A phenylalanine on a loop of the target, a bacterial ABC transporter related protein, lay at the heart of the modelled site, with residues from every CDR of a nanobody gathered around its ring.

Target: MLRVEGLWFAYPRREPTLRDISLHARAGESLCLLGPNGTGKTTLLRCILGVSPPMRGSVRLAGKDLRRLGARDRGHLVAYVPQAGETPFAFQVRDLVLMGRIPYLGCGRSPTREDHRAVESALDELGIRPLANRRFNELSGGERQLTLLARALAQDARVLVLDEPTANLDYGNQIKVLRAVRSLSGRGYTVVMSSHFPNHAFLASSRVLLLRDGTLLADGPPEEVVTGERLTDLYQASVRVVAASERGQEDKEIRVCVPVLG

Starting nanobody: QVQLQESGGGLVQAGGSLRLSCAASGSISSFDVTGWYRQAPGKQRELVAHSILSANLYYADSVKGRFTISRDNAKNTVYLQMNSLKPEDTAVYYCNAMKLRPFGEFEEYWGQGTQVTVSS

This is the structural model for those sequences.
């Protein structure tokens, strides 16, 4: 579904930000791109989205080379969920979500009844239908993030790319967003999510890629990739990974990253 | 490189009308949002009206029923028809346009502004 082969990228007059990146994702996989800020996570996501042309290598979406795709065709294959932030505009939630339908707009760029149904379905899916007439700038950070996710759902693309989707959210809203992401991968979407919080890899992904200094250090299931040794090296801080279960649920083991403060 | 240029501002008496124009150097049919903002002296810039995907119109409560946003794709121009003007409508009016990039980010464009003064 997604294939990146021999990818190199540099900003003009700069050293390469990405160095020989190769990865692939099958349909329905959820990938967590994990690493500290400044390691090239966002740059890699921009290359996958076709926003940043690589120096070398290729990106394929559903077998199609990104270089042979126009913007409309890319919009049917990949949807991007940015980190929610301050916006100067006061769009209603339904209108912002409707903008996910731009790849489907015909001559005259007017939305159809089908486009409005896609909006309603996306809002219902994420449990934010009651917010439809609220103004985006009046929402909490979590509500904003879910709205941006709904916009991507309304696009009905095959691959969802999320750049730090829980950043700047309180704990409860982080859980809501992660639950939504996990539900989407369970429904067959291919998901690529960046995060710098190691526990997100165990909570919402089937595969983890560790990125440092523009190179992939590891690629595999979370339980194989996310180890105390690797996290300690990656973040330059002592971290352990422990297996745990709740009382009364001893048959359900989870893995947790625990910082070592002293 | 798209540029927006407002015109049509000026001095008008209360109860009068003005029509602001915003000419674009490129095709306005490529924008997903077009709109108008205003800024009165000593106040922050506020949204007056916008059109989303050529269909979904929004107006600030203070201008609803008095102002109408429209566009002429052949002339690459966005309009703001302002009727029943009041002294509190006095401000610099800015044209705004936005294009949603295929990956969710907005490209935002602003005009230089045109002064509207409403005298009593």

The structures were computed rather than measured, and every effect on binding was a judgment drawn from a prediction of the interface. Numbering runs sequentially along each chain, without an antibody scheme. Replacements were always made in the nanobody, on the best design so far, called the incumbent.

The first variant combined V33M in CDR1 with L100R, F103I and G104Y in CDR3. V33 had touched that phenylalanine, the target's F91; L100 had met target M99, I102 and R151; F103 had lain against target L49, V51 and Y80; and G104 had made only glancing contact. The set was predicted to disfavor complex formation strongly. The pose shifted, and R100 kept only I102, perhaps repelled by R151, though no single replacement could be blamed.

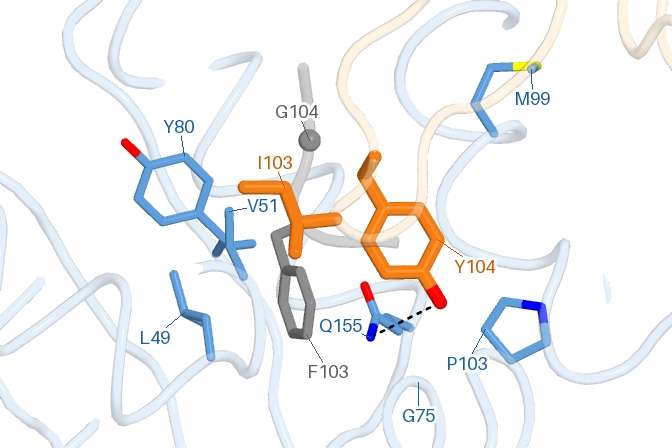
F103I and G104Y with target L49, V51, Y80 and Q155 (old side chains gray, new ones orange, target residues blue). Only one of the repeated predictions is pictured each time, with dashes for its possible hydrogen bonds; the text goes by what most predictions agree on, which may be fewer bonds.

I52S, L53V and N56Y in CDR2 came with G104N. I52 had touched target F91, D95 and M99, L53 had nestled among target L98, I102, L105 and P111, and N56 had hydrogen-bonded to D95. Modelled binding appeared greatly diminished. No reliable pose emerged, so the cause could not be traced.

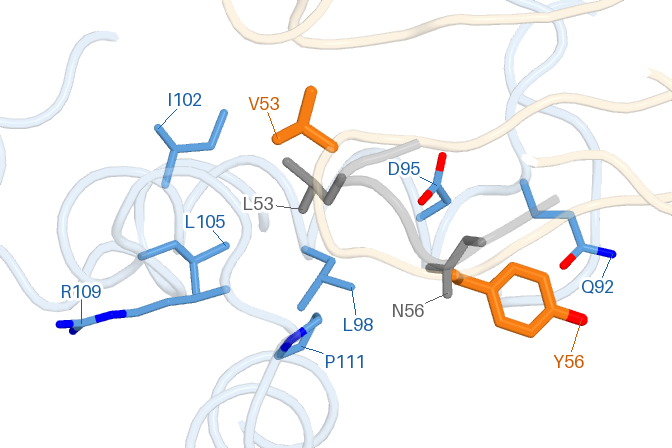
L53V and N56Y with target D95, L98, I102 and L105.

V33L enlarged the valine beside target F91. Predicted binding was worse than the incumbent's. Leucine kept F91 and also reached target M99, so the contacts did not explain the loss.

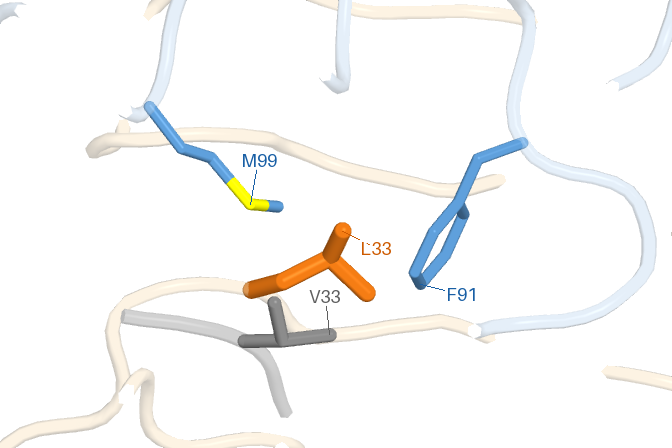
V33L with target F91 and M99.

F106L replaced a CDR3 ring that lay against target F89, F91, L96 and M99. The prediction was essentially no change in affinity. Leucine retained only F89 and F91, suggesting that a smaller hydrophobic group could serve here. The incumbent stayed.

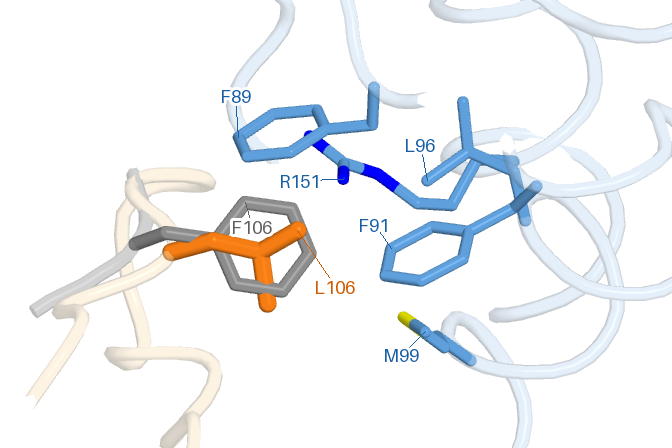
F106L with target F89, F91, L96 and M99.

Y58D replaced a CDR2 tyrosine that hydrogen-bonded to target R135. It was predicted to favor complex formation and entered the incumbent. The aspartate formed a salt bridge with R135, which probably outweighed the nearby like charge of target D95. The nanobody's framework residue L47 also met target A90.

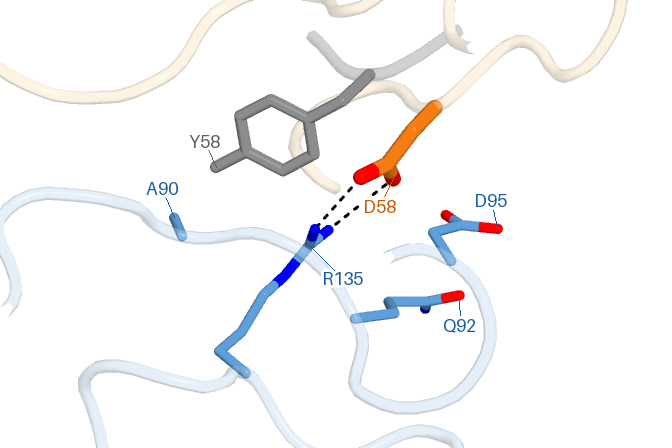
Y58D with target A90, D95 and R135.

A55S altered a CDR2 residue that brushed target S110 and P111. Computed binding appeared unaffected, and the replacement was not kept. Serine remained just as peripheral, apparently giving its hydroxyl little to do.

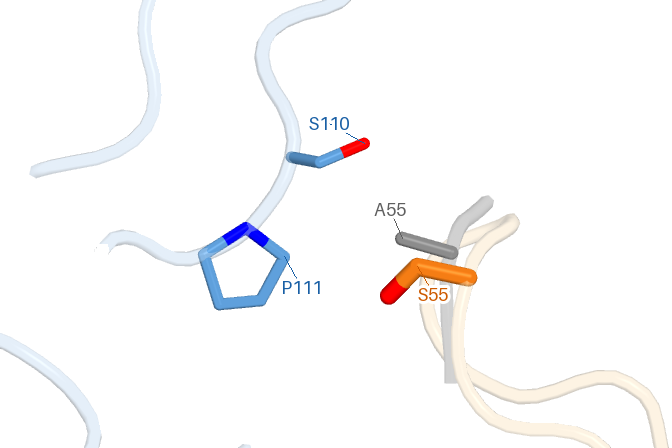
A55S with target S110 and P111.

L100Y put a ring where leucine had met target M99, I102 and R151. Predicted binding was on par with the incumbent's, and leucine stayed. Tyrosine preserved those contacts and hydrogen-bonded to R151, but the backbone of nanobody G104 lost its bond to that arginine, possibly an even trade.

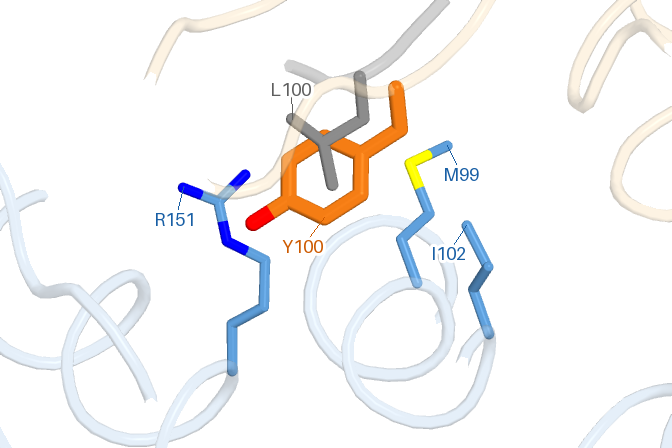
L100Y with target M99, I102 and R151.

A55P, F103Y, G104D and F106Y came together. A55 had been peripheral, F103 had touched target R46, L49, V51 and Y80, G104 had bonded to target R151, and F106 had covered the patch around target F91. No appreciable change in affinity was predicted, and the incumbent stood. Y103 hydrogen-bonded to the L49 backbone and D104 formed a salt bridge with R151, while Y106 kept only target F89. Polar gains may have balanced lost packing.

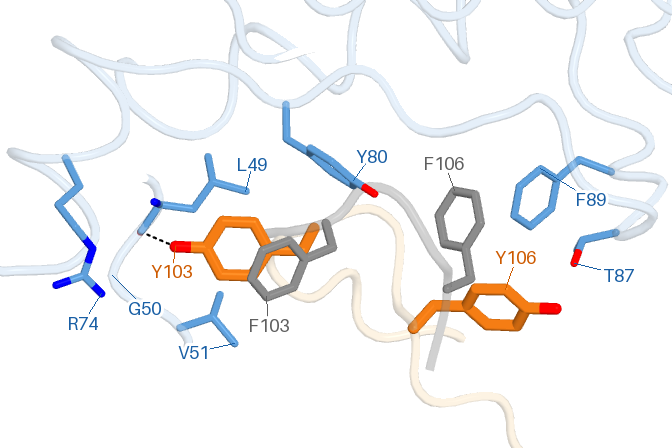
F103Y and F106Y with target L49, V51, Y80 and F89.

The next variant carried D32V, L53Q, D58Q and F103A. D32, in CDR1, had touched target I102, L53 had occupied its hydrophobic patch, D58 had paired with target R135, and F103 had lain against target Y80 and its neighbors. The combination was expected to disfavor complex formation heavily. Q53 only skimmed the surface, Q58 lost the salt bridge and A103 retained just target L49, any of which could have contributed.

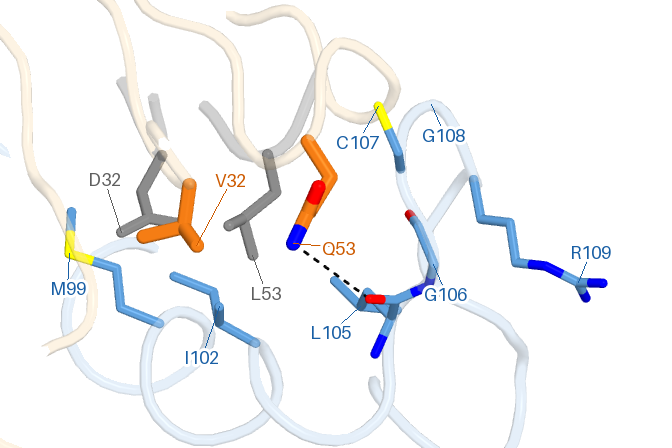
L53Q and D32V with target M99, I102, L105 and R109.

I52P, S54M, Y59S and F106E changed two residues resting on target F91, I52 and F106, along with S54 and Y59, which grazed target G108 and R135 respectively. In the model, binding appeared sharply diminished. The pose moved, and neither P52 nor E106 held F91. A carboxylate was probably ill suited to that nonpolar surface, although its effect was not isolated.

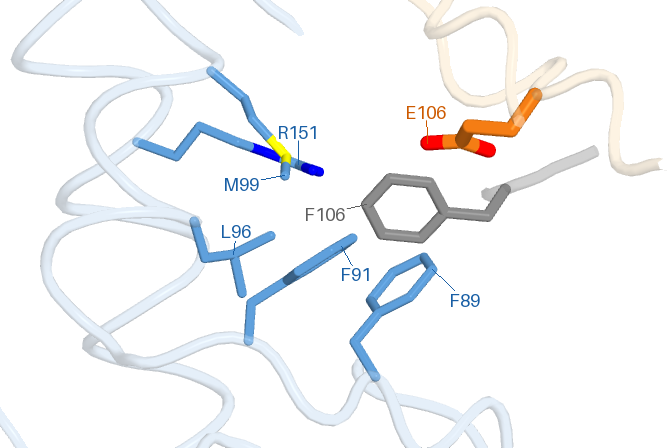
F106E with target F89, F91, L96 and M99.

L53V, S54Y, D58H and F106V altered the leucine beside target L98 and I102, the serine near target G108, the partner of target R135 and the ring on target F91. Predicted binding fell far below the incumbent's. Y54 settled against G108, but V53 reached only target M99 and L105, H58 formed no salt bridge, and V106 made no lasting contact. The valines may have been too short for their patches.

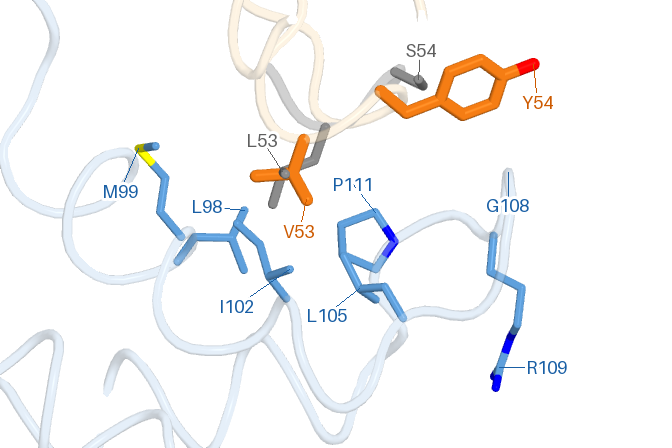
L53V and S54Y with target L98, I102, L105 and G108.

S29L changed a CDR1 residue that had no persistent contact with the target. The computed outcome was no real change in affinity, and serine stayed. Leucine likewise found no partner, consistent with a position outside the interface.

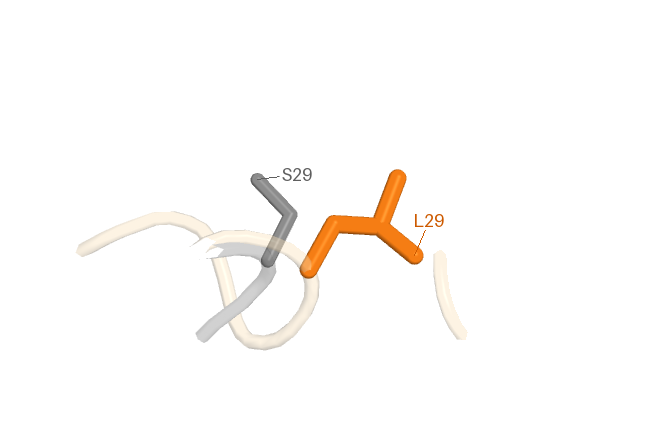
S29L, with no target residue near enough to be drawn.

L53Y, A55N, F106L and E108W followed. L53 had sat among target L98, I102, L105 and P111, A55 near target S110, and both F106 and E108 against target F89. Together they were predicted to disfavor complex formation. Y53 kept the leucine's contacts, N55 hydrogen-bonded to S110, and W108 stayed on F89, but L106 lost F89 and F91. Since F106L alone had been neutral, its companions probably mattered.

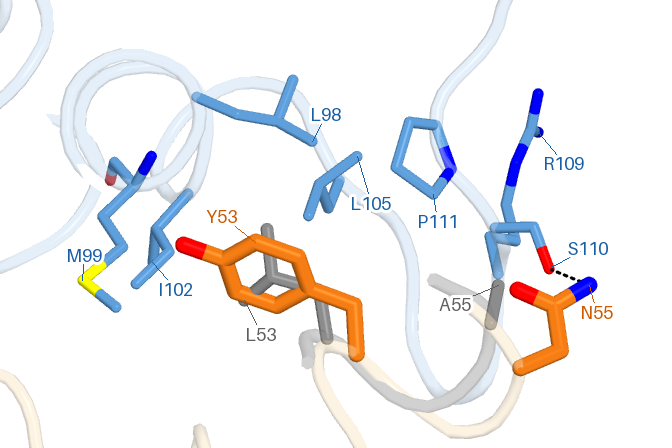
L53Y and A55N with target L98, I102, L105 and S110.

D58E lengthened the acid paired with target R135 by one methylene. Modelled binding appeared diminished. The salt bridge survived, as did the proximity to target D95, and glutamate also touched target Q92. Charge alone seemed insufficient; the longer chain may have cost more to hold in place.

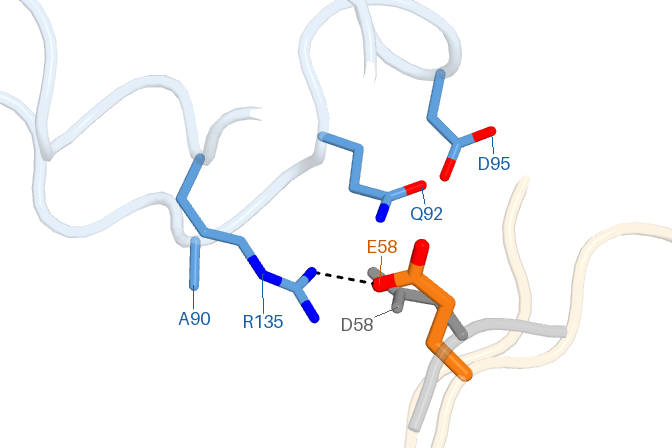
D58E with target Q92, D95 and R135.

S54G, A55S, F103D and E107R were combined. S54 and A55 had skirted the target loop around S110, F103 had touched target R46, L49, V51 and Y80, and E107 had lacked a stable partner. Predicted binding surpassed the incumbent's, and all four were carried forward. D103 formed a salt bridge with R46, whereas G54, S55 and R107 engaged little or nothing. The charge pair was a plausible cause, but was never tested alone.

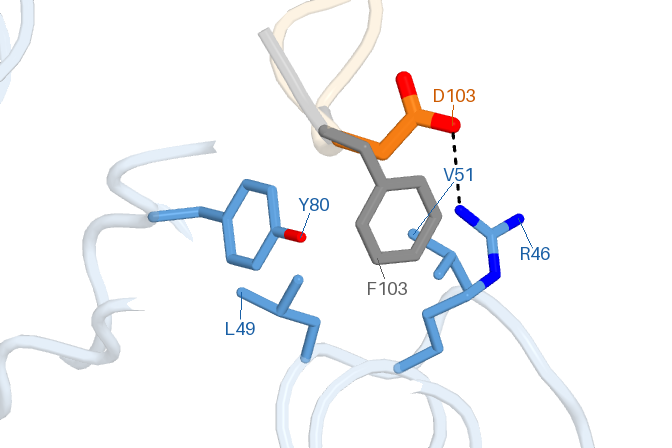
F103D with target R46, L49, V51 and Y80.

N56I removed the CDR2 amide that hydrogen-bonded to target D95. The prediction was a gain of affinity, and the variant became the incumbent. Isoleucine only lightly touched target D95, L98 and P111, but nanobody S55 now hydrogen-bonded to target S110. The benefit may have been indirect, through a better seating of the loop.

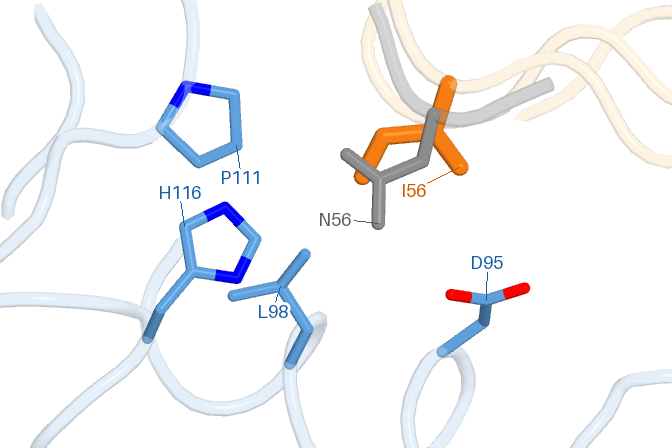
N56I with target D95, L98 and P111.

D32V, this time alone, replaced the aspartate against target I102. It was predicted to disfavor complex formation and was dropped. Valine still touched I102, but nanobody V33, L47 and L100 lost contact with target M99, A90 and R151 respectively. The aspartate may have helped to position the surrounding interface.

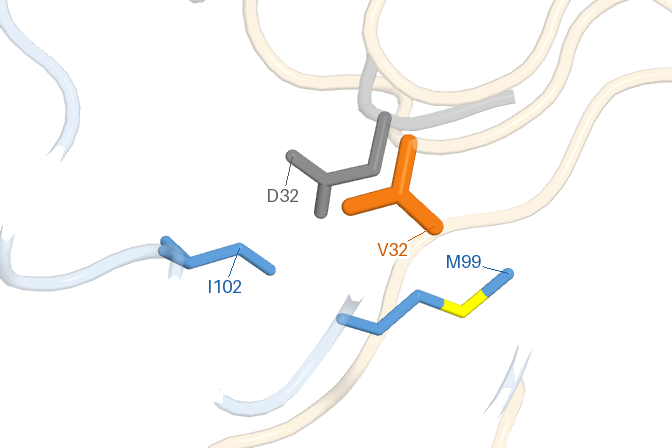
D32V with target M99 and I102.

The best design therefore carried S54G, A55S, N56I, Y58D, F103D and E107R. It had a confidently modelled interface and was predicted to bind far better than the starting nanobody.

Final nanobody: QVQLQESGGGLVQAGGSLRLSCAASGSISSFDVTGWYRQAPGKQRELVAHSILGSILDYADSVKGRFTISRDNAKNTVYLQMNSLKPEDTAVYYCNAMKLRPDGEFREYWGQGTQVTVSS

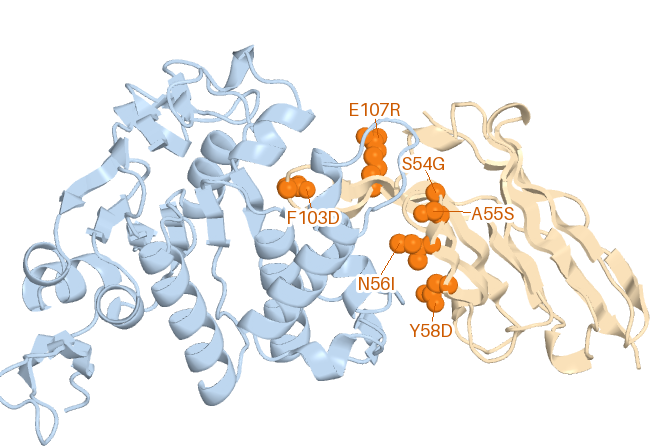
The final complex, with the target pale blue, the nanobody pale orange and side chains differing from the start as orange spheres.

The predictions favored a hydrophobic core flanked by acids. Nanobody V33, H50, I52, M98 and F106 surrounded target F91, L53 covered target L98, I102, L105 and P111, and L100 spanned target M99, I102 and R151. Position 33 preferred valine to leucine, while leucine was tolerated at 106 and tyrosine at 100. Position 58 favored aspartate opposite target R135, over tyrosine or glutamate. With less certainty, 103 suited an aspartate opposite target R46. Isoleucine was preferred to asparagine at 56, and aspartate to valine at 32. Short or strongly polar side chains at 52, 53 and 106, and arginine at 100, appeared only in poorly predicted combinations and were best avoided, though none was tested singly.